Scientist: The target is a nucleotidyl transferase of the AbiEii/AbiGii toxin family, from Actinomycetes: MEIGPVVHLDDVAGGKVEALFTRAEVRDLIDVDALLNAGRFTRERLLDLASSRDLGFDHAVFAQMLSALELYPDDEFLAYGLSERDVHRLRSRFYDWQSELSDK

The starting binder is a nanobody: QVQLQESGGGLVQAGGSLRLSCAASGYTYSIGTMGWYRQAPGKEREFVAAISGSVVIKYADSVKGRFTISRDNAKNTVYLQMNSLKPEDTAVYYCAAIRRFGGTPDYWGQGTQVTVSS

Backbone model:
């Protein structure tokens, strides 16, 4: 019996947050939002996982990278199958997160 | 009110370099996202690069590795260093200020023409 590589959910989650931190593409925003929305990871846990993977990870810089949402019209999110309501909620969740990081 | 003033455009041969400047007044530079957009004749305005605070957020794929966005907070000025210019970079370049998400900048400069001859 053959056992393939094991990919831990923590490693996947940390990688997705790191991708958002380094490049902030529409897909990266969608993926991280999905992790939070599924209820398996808290904001704090995601930041911890990214920090453990990337010594350069910085909460204040991450908060500024979330401003990438300002660059993308709704249509780019809709192309991934999200509804207009999904996009509105995604933007609200990241805005709240950005505000939380900037206040602390 | 917010005013954005671009400068540094001109005519340059392919492979050359230009540095664009955008001086901002009446704008709280440190809390907003600043960007560069461009519009070629007969085309829609397109994104080039953006910086928020001291953090470069994004470059358009077509300019990565050739263009560098930066800022000088003391002068309230954002720069676009354009290297290895190609004829397809010919456009009016606009400085923009973006304060909220929604995909559209709140404020625009008047634009500066960049022409790259082959």
């Amino acid at each position: 019996m053959e056992i393939g590589p094991v990919v831990h959910l923590d490693d996947v989650a940390g990688g997705k947050v790191e991708a958002l931190f380094t490049r902030a593409e529409v897909r990266d925003l969608i993926d991280v939002d999905a992790l939070l929305n599924a209820g398996r990871f808290t904001r704090e846990r995601l930041l911890d996982l990214a920090s453990s993977r990337d010594l350069g990870f910085d909460h204040a810089v991450f908060a500024q990278m979330l401003s990438a949402l300002e660059l993308y019209p709704d249509d780019e999110f809709l192309a991934y199958g999200l509804s207009e309501r999904d996009v509105h909620r995604l933007r609200s969740r990241f805005y709240d997160w950005q505000s939380e990081l900037s206040d602390k | 009110q917010v005013q954005l003033q671009e400068s540094g455009g001109g005519l340059v041969q392919a492979g050359g370099s230009l540095r664009l400047s955008c001086a901002a007044s009446g704008y709280t530079y440190s809390i907003g996202t600043m960007g560069w957009y461009r519009q070629a004749p007969g085309k829609e305005r397109e994104f080039v690069a953006a910086i928020s605070g001291s953090v470069v957020i994004k470059y358009a794929d077509s300019v990565k590795g050739r263009f560098t966005i930066s800022r000088d907070n003391a002068k309230n000025t954002v720069y676009l260093q354009m290297n290895s210019l190609k004829p397809e970079d010919t456009a009016v370049y606009y400085c923009a200020a973006i304060r909220r998400f929604g995909g559209t900048p709140d404020y625009w400069g008047q634009g500066t023409q960049v022409t790259v001859s082959s």

Where does it sit?

Colleague: Mainly against a helical patch, though every structure and binding effect here is computed, not measured. Residues are numbered sequentially along each chain, without an antibody scheme.

In the binder's CDR1, Thr33 hydrogen-bonds to target Glu70. In CDR2, Val55 rests on target Gln64 and Ile57 on target Ser67 and Ala68, while Ala50 joins framework Phe47 against target Leu71. Binder Lys58 touches target Leu71, hydrogen-bonds to Tyr72 and forms a salt bridge with Glu25. In CDR3, Ile98 meets target Glu70, Arg100 hydrogen-bonds to target Tyr95, and Phe101 lies against target Arg91 and Tyr95.

Scientist: Call the best design so far the reference. What do V55A, K58I, F101L and G102S do to it?

Colleague: That design comes out behind in the prediction, with no reliable placement on the target. Isoleucine cannot make Lys58's polar bonds, Val55 and Phe101 give way to smaller side chains, and serine adds bulk near target Glu70. Any of these could contribute.

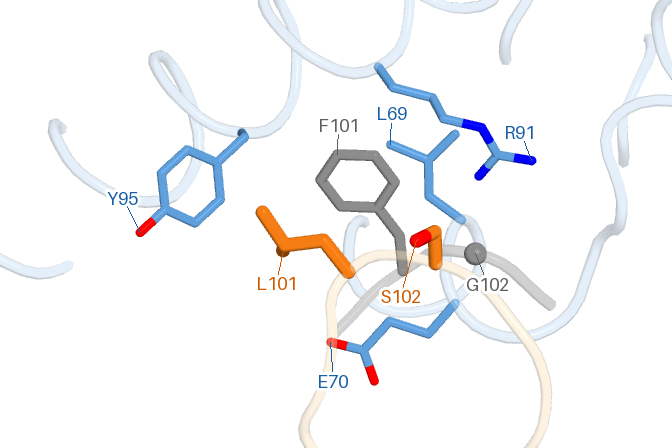
F101L and G102S on the reference pose near target Glu70, Arg91 and Tyr95, with old side chains gray, new ones orange and target residues blue. Only one of the repeated predictions is pictured each time, with dashes for its possible hydrogen bonds; a bond that most other predictions lack is treated as absent in the text.

Scientist: What about I57F alone, in CDR2?

Colleague: The predicted effect is negative. Ile57 lies against target Ser67 and Ala68, and with phenylalanine the binding mode becomes uncertain. The rigid ring may fit poorly against the helix in this pose.

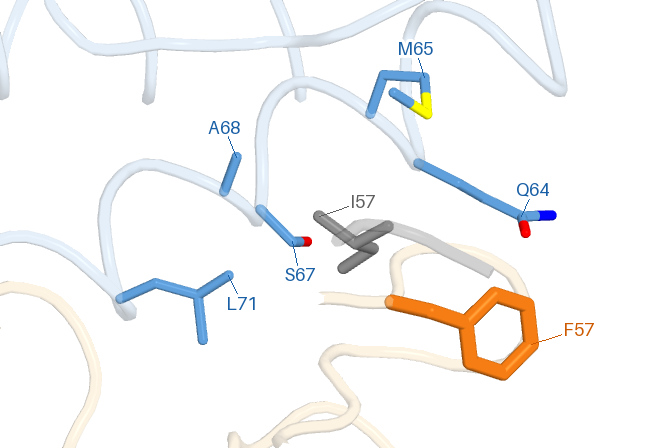
I57F beside target Ser67, Ala68 and Leu71.

Scientist: And I57F with T104E, in CDR3?

Colleague: The pair also comes out behind, again without a dependable model of the complex. Binder Thr104 only grazes target Glu70. A glutamate there could bring like charges together, but I57F might account for the loss by itself.

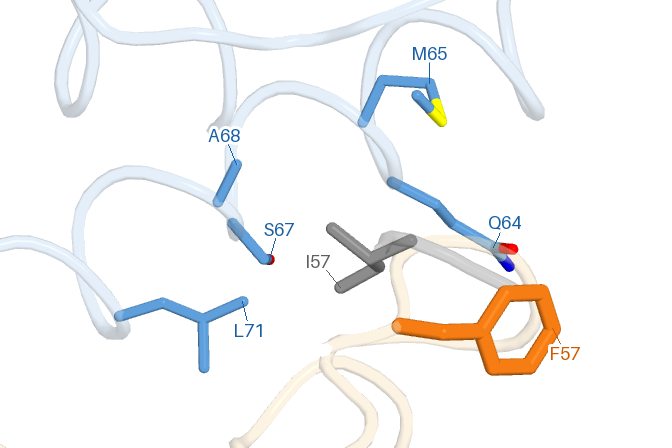
I57F in the double mutant, beside target Ser67, Ala68 and Leu71.

Scientist: How do T33A in CDR1 and V55G in CDR2 fare?

Colleague: They come out ahead in the prediction, and both enter the reference. Thr33's hydrogen bond to target Glu70 gives way to a backbone bond and packing from Ala33. Gly55 keeps no steady contact, where valine touched target Gln64.

The pose also shifts. Binder Phe47 and Ala50 leave target Leu71, and binder Ile57 leaves target Ser67. Binder Ser52 now meets both of those target residues, and binder Gly53 makes a backbone hydrogen bond to Glu70. Smaller side chains may let the loops settle differently, though neither mutation can be credited alone.

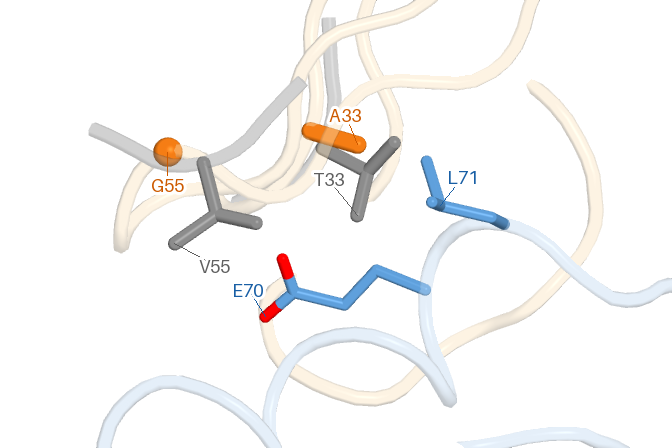
T33A and V55G near target Glu70 and Leu71, with the old binder laid onto the new pose.

Scientist: From there, what happens with G32L, A33S, I51V and G103E, across all three loops?

Colleague: The predicted effect is strongly negative, and no clear pose emerges. Ala33 sits directly on target Glu70, with binder Gly32 nearby. Binder Ile51 brushes target Leu71, and binder Gly103 skims target Leu69, Glu70, Tyr72, Pro73 and Arg91. Three small residues grow at once, so crowding is plausible.

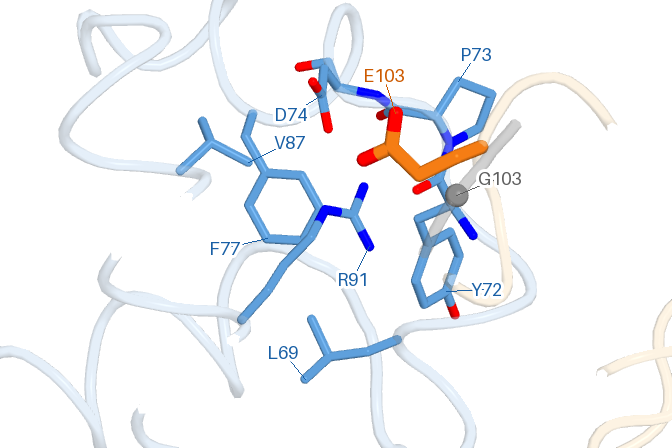
G103E on the reference pose, among target Leu69, Tyr72, Pro73, Asp74 and Arg91.

Scientist: Suppose the mutations are S54R in CDR2 and G102F in CDR3.

Colleague: Then the design falls far behind in the prediction. Ser54 rests on target Gln64, and Gly102 lightly touches target Leu69, Glu70 and Arg91. Both replacements are much larger, but without a trustworthy pose I cannot say which matters.

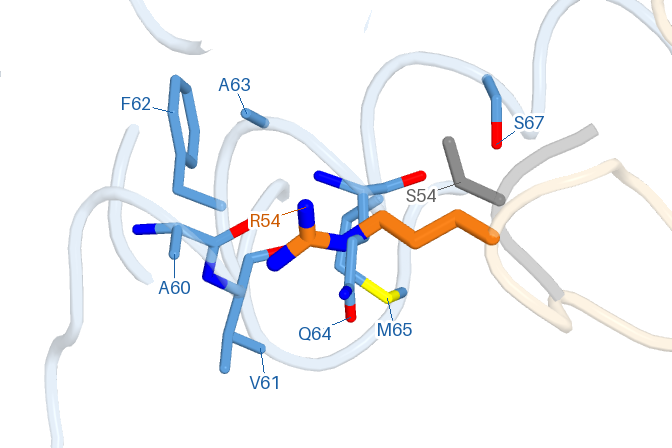
S54R on the reference pose, by target Gln64, Met65 and Ser67.

Scientist: What does K58I do by itself?

Colleague: It has a large negative predicted effect. In the shifted pose, Lys58 lies along target Leu71 and forms a salt bridge with target Glu76. Isoleucine offers hydrocarbon but lacks the reach and charge, which may be why the binder no longer finds a definite position.

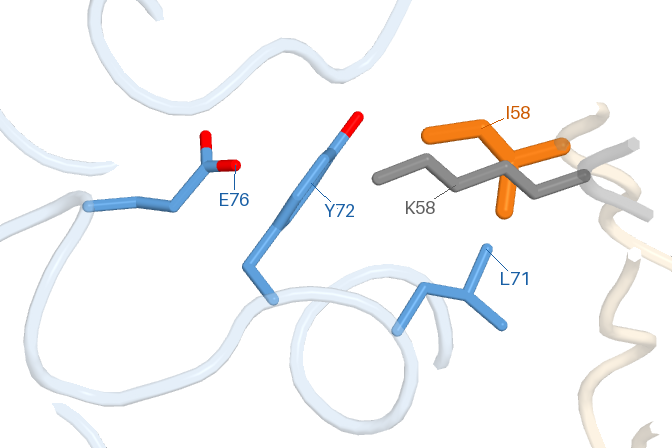
K58I with target Leu71, Tyr72 and Glu76.

Scientist: And G102H by itself?

Colleague: It comes out behind. Of glycine's faint contacts, histidine keeps only target Arg91. Binder Ser52 gains target Glu70 and binder Phe101 gains target Ser92, but binder Lys58 comes off target Leu71. That exchange may be unfavorable in this background.

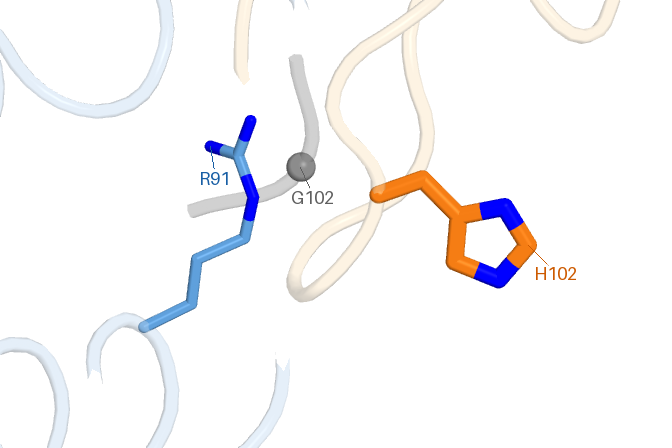
G102H next to target Arg91.

Scientist: What about S52D and G53V in CDR2, with G102R and G103A in CDR3?

Colleague: The prediction puts that far behind, with the pose unresolved. Ser52 hydrogen-bonds to target Ser67, and Gly53's backbone bonds to target Glu70. Aspartate brings a negative charge near that glutamate, and replacing three glycines restricts how the loops can bend. Either could hurt.

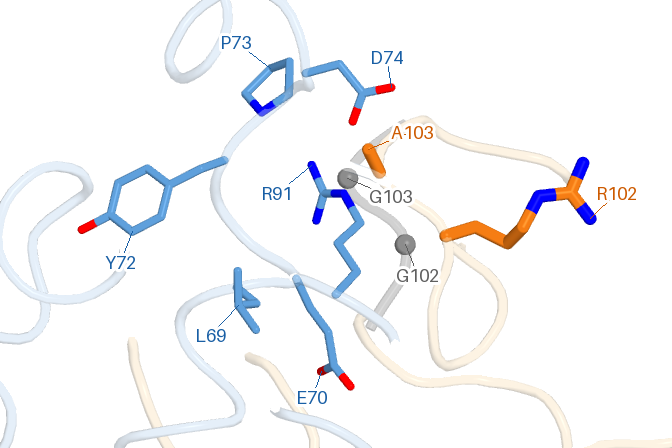
G102R and G103A on the reference pose, near target Glu70, Pro73 and Arg91.

Scientist: How does the combination of G32N, S52D, S54N and K58R compare?

Colleague: Its predicted effect is strongly negative, and its placement is uncertain. It alters residues facing target Glu70, Ser67, Gln64 and Glu76, respectively. Arginine keeps lysine's charge, but with three other mutations present, this doesn't tell us whether it can stand in.

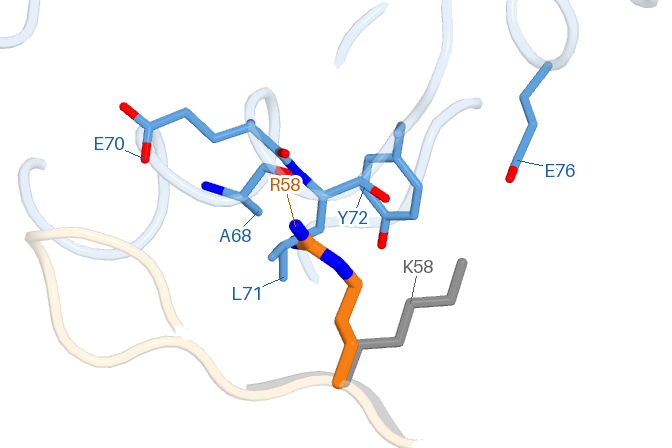
K58R on the reference pose, near target Leu71, Tyr72 and Glu76.

Scientist: And within CDR1 only, G32H and A33Q?

Colleague: That pair comes out far behind, with no convincing pose. Gly32 just reaches target Glu70, and Ala33 is close enough to bond to it through the backbone. Longer side chains probably obstruct such a close approach.

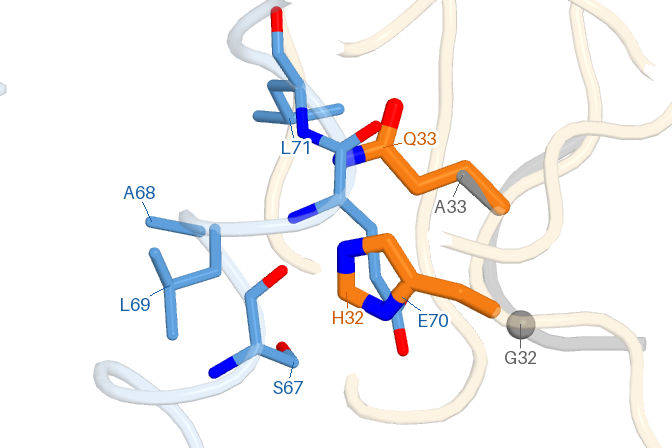
G32H and A33Q on the reference pose, by target Ser67, Glu70 and Leu71.

Scientist: R100E reverses a charge in CDR3. What follows?

Colleague: The prediction is essentially unchanged, and the reference keeps arginine. Arg100 lies against target Tyr95 and hydrogen-bonds to target Gln98, whereas glutamate merely brushes target Glu70 and Tyr95. This suggests that arginine's contacts add little net benefit, as can happen when polar groups could just as well bond to water.

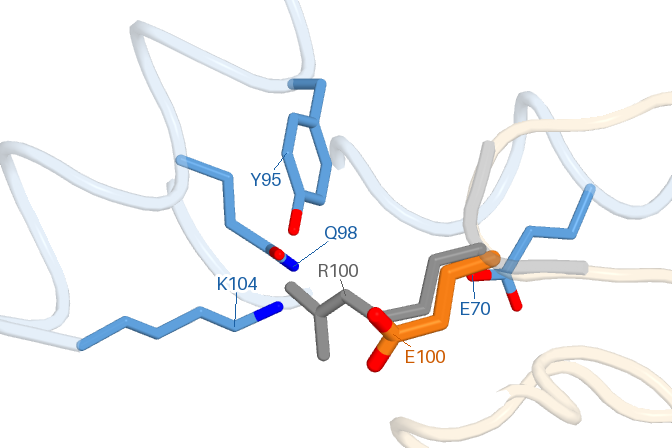
R100E with target Glu70, Tyr95, Gln98 and Lys104.

Scientist: What about V56L, in CDR2?

Colleague: The predicted effect is large and positive, making this the reference. Val56 touches target Met65, Ala68 and Leu71, and leucine keeps the first two. Nearby, binder Ser54 gains hydrogen bonds to target Ser67 and the backbone of Gln64. Leucine's longer reach may suit the nonpolar surface of Met65 and Ala68 while seating the loop better for those bonds.

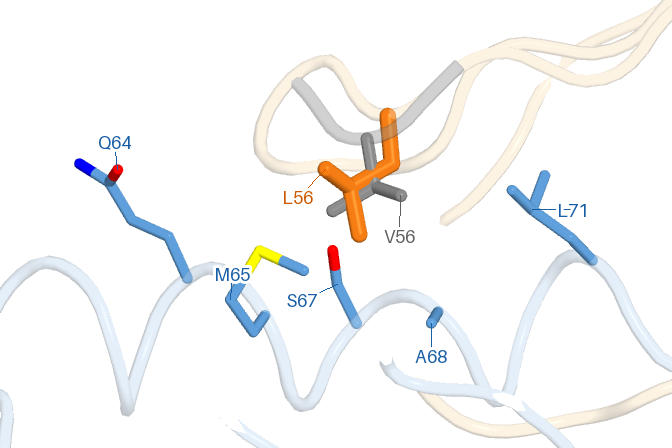
V56L against target Gln64, Met65, Ser67, Ala68 and Leu71.

Scientist: On that background, how do A33H, S52Y, S54Y and G102V do?

Colleague: They come out far behind, and the complex cannot be modelled with confidence. All four original residues make hydrogen bonds to the target: Ala33 to Glu70, Ser52 to Ser67, Ser54 to Gln64 and Ser67, and Gly102, through its backbone, now to Arg91. Three rings and a branched side chain could push those partners apart.

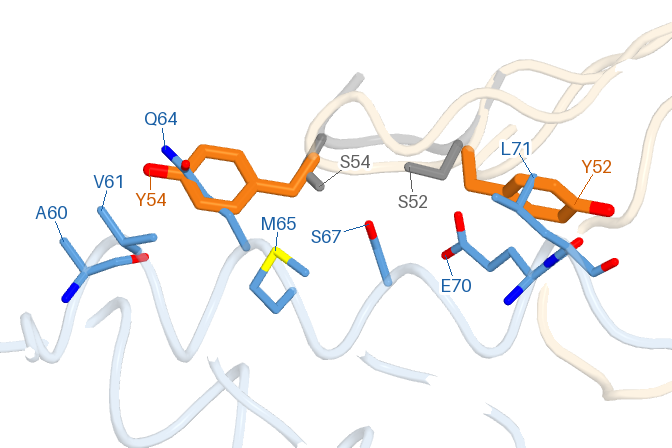
S52Y and S54Y on the reference pose, near target Gln64, Ser67 and Leu71.

Scientist: G32R and G102K add two positive charges. What is their effect?

Colleague: Strongly negative, in the prediction. Arg32 does gain a salt bridge and packing with target Glu70, plus a hydrogen bond to target Gln98. But binder Ala33 loses its backbone bond to Glu70, Lys102 lacks glycine's bond to target Arg91, and binder Phe101 comes away from target Leu66 and Leu69. The new salt bridge apparently cannot repay those losses.

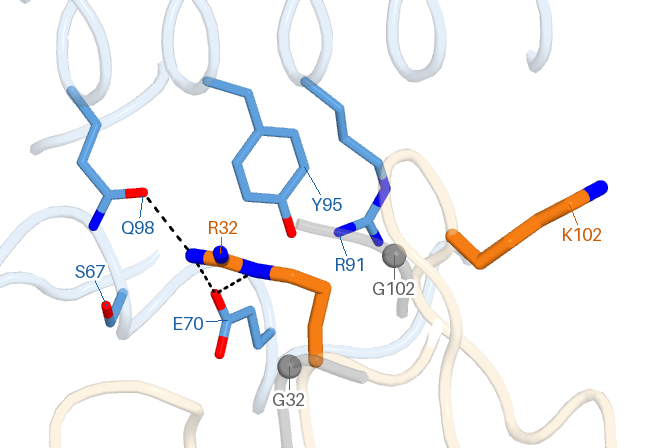
G32R and G102K with target Glu70, Arg91 and Gln98.

Scientist: And the single mutation G103T?

Colleague: It lands far behind in the prediction, without a settled pose. Gly103 only skirts target Leu69, Tyr72, Pro73 and Arg91, so lost contacts hardly explain it. There may be no room for a side chain, or the loop may need a backbone shape that favors glycine.

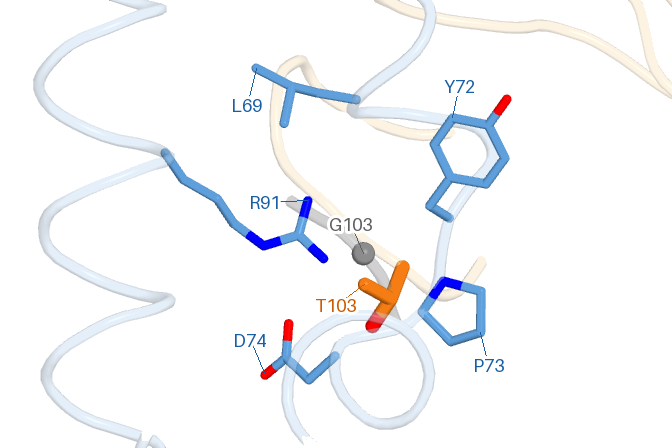
G103T among target Leu69, Tyr72, Pro73, Asp74 and Arg91.

Scientist: What comes of G32N, S52F, R100Y and F101W?

Colleague: A large negative predicted effect, and no reliable pose. In the reference, Phe101 nestles among target Leu66, Ser67, Leu69, Phe94, Tyr95 and Gln98, with backbone bonds to Glu70 and Arg91. Tryptophan may overfill that largely hydrophobic pocket. However, S52F also removes the hydroxyl that bonds to target Ser67, and no mutation is isolated here.

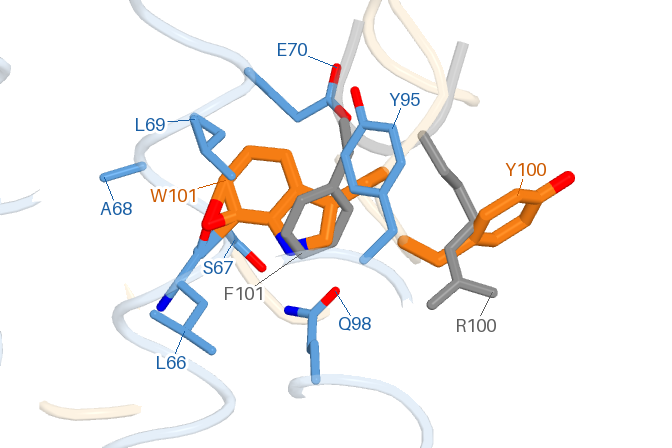
F101W and R100Y by target Leu66, Leu69, Tyr95 and Gln98.

Scientist: How about G32N, S52Y, L56V and I98S?

Colleague: The design comes out far behind, its position on the target unclear. L56V undoes the favorable leucine against target Met65 and Ala68, so it probably contributes. Tyrosine may also crowd target Ser67 and Leu71. Binder Gly32 and Ile98 have only glancing contact with target Glu70, and their share is unknown.

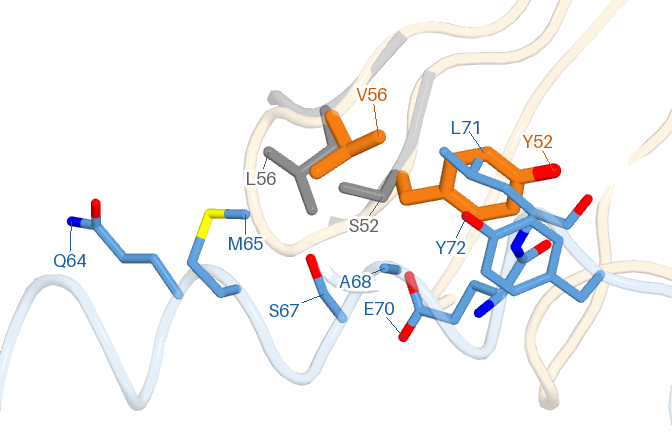
L56V and S52Y on the reference pose, near target Met65, Ser67, Ala68 and Leu71.

Scientist: And S52T, I57F, R100K and G102H?

Colleague: Together they come out ahead in the prediction, and all four are kept. Thr52 still covers target Ser67 and Leu71, though without serine's hydrogen bond. Phe57, like isoleucine, only grazes Leu71. Lys100 stays on target Tyr95 but lacks the bond to Gln98, and His102 retains the backbone bond to target Arg91. Elsewhere, binder Thr104 gains packing against target Pro73, while binder Gly53 and Ser54 lose their bonds to target Glu70 and Ser67, respectively.

These contacts don't clearly explain the gain. I57F and G102H each come out behind alone on earlier references, so either their effects depend on context or the other mutations outweigh them.

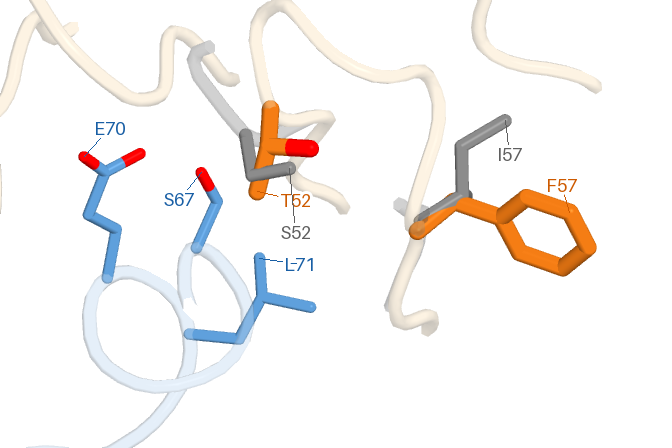
S52T and I57F with target Ser67, Glu70 and Leu71.

Scientist: Which design is best overall?

Colleague: That one, carrying T33A, S52T, V55G, V56L, I57F, R100K and G102H. It comes out far ahead of the start in the prediction, with a confidently modelled interface: QVQLQESGGGLVQAGGSLRLSCAASGYTYSIGAMGWYRQAPGKEREFVAAITGSGLFKYADSVKGRFTISRDNAKNTVYLQMNSLKPEDTAVYYCAAIRKFHGTPDYWGQGTQVTVSS

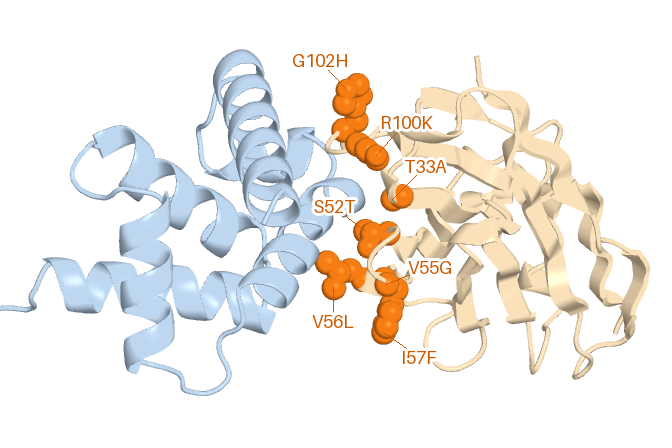
The whole final complex, with the target pale blue, the binder pale orange and side chains that differ from the start as orange spheres.

Scientist: So what does this target want from a binder?

Colleague: The predictions favor hydrophobic side chains at two places: binder Phe101 in the pocket formed by target Leu66, Leu69, Phe94, Tyr95 and Gln98, and binder Leu56 on target Met65 and Ala68. The case for Phe101 rests on its contacts, since it never changes alone. They also favor the long, positive Lys58 on the binder, which lies along target Leu71, bonds to its backbone and pairs with Glu76.

Around those, they favor small binder residues that allow a close approach: Ala33 at target Glu70, serine or threonine at 52 against target Ser67 and Leu71, Ser54 at target Gln64, and glycine at 103. Backbone hydrogen bonds from binder positions 33, 101 and 102 to target Glu70 and Arg91 look worth preserving. Binder position 100 is tolerant, while 57 and 102 seem to depend on their surroundings.

The predictions disfavor isoleucine at binder position 58 and threonine at 103. Bulky residues at 32, 33, 52 and 54 also look risky, although that evidence comes only from combined mutations, as does the warning against gaining a salt bridge at the expense of backbone bonds and pocket packing.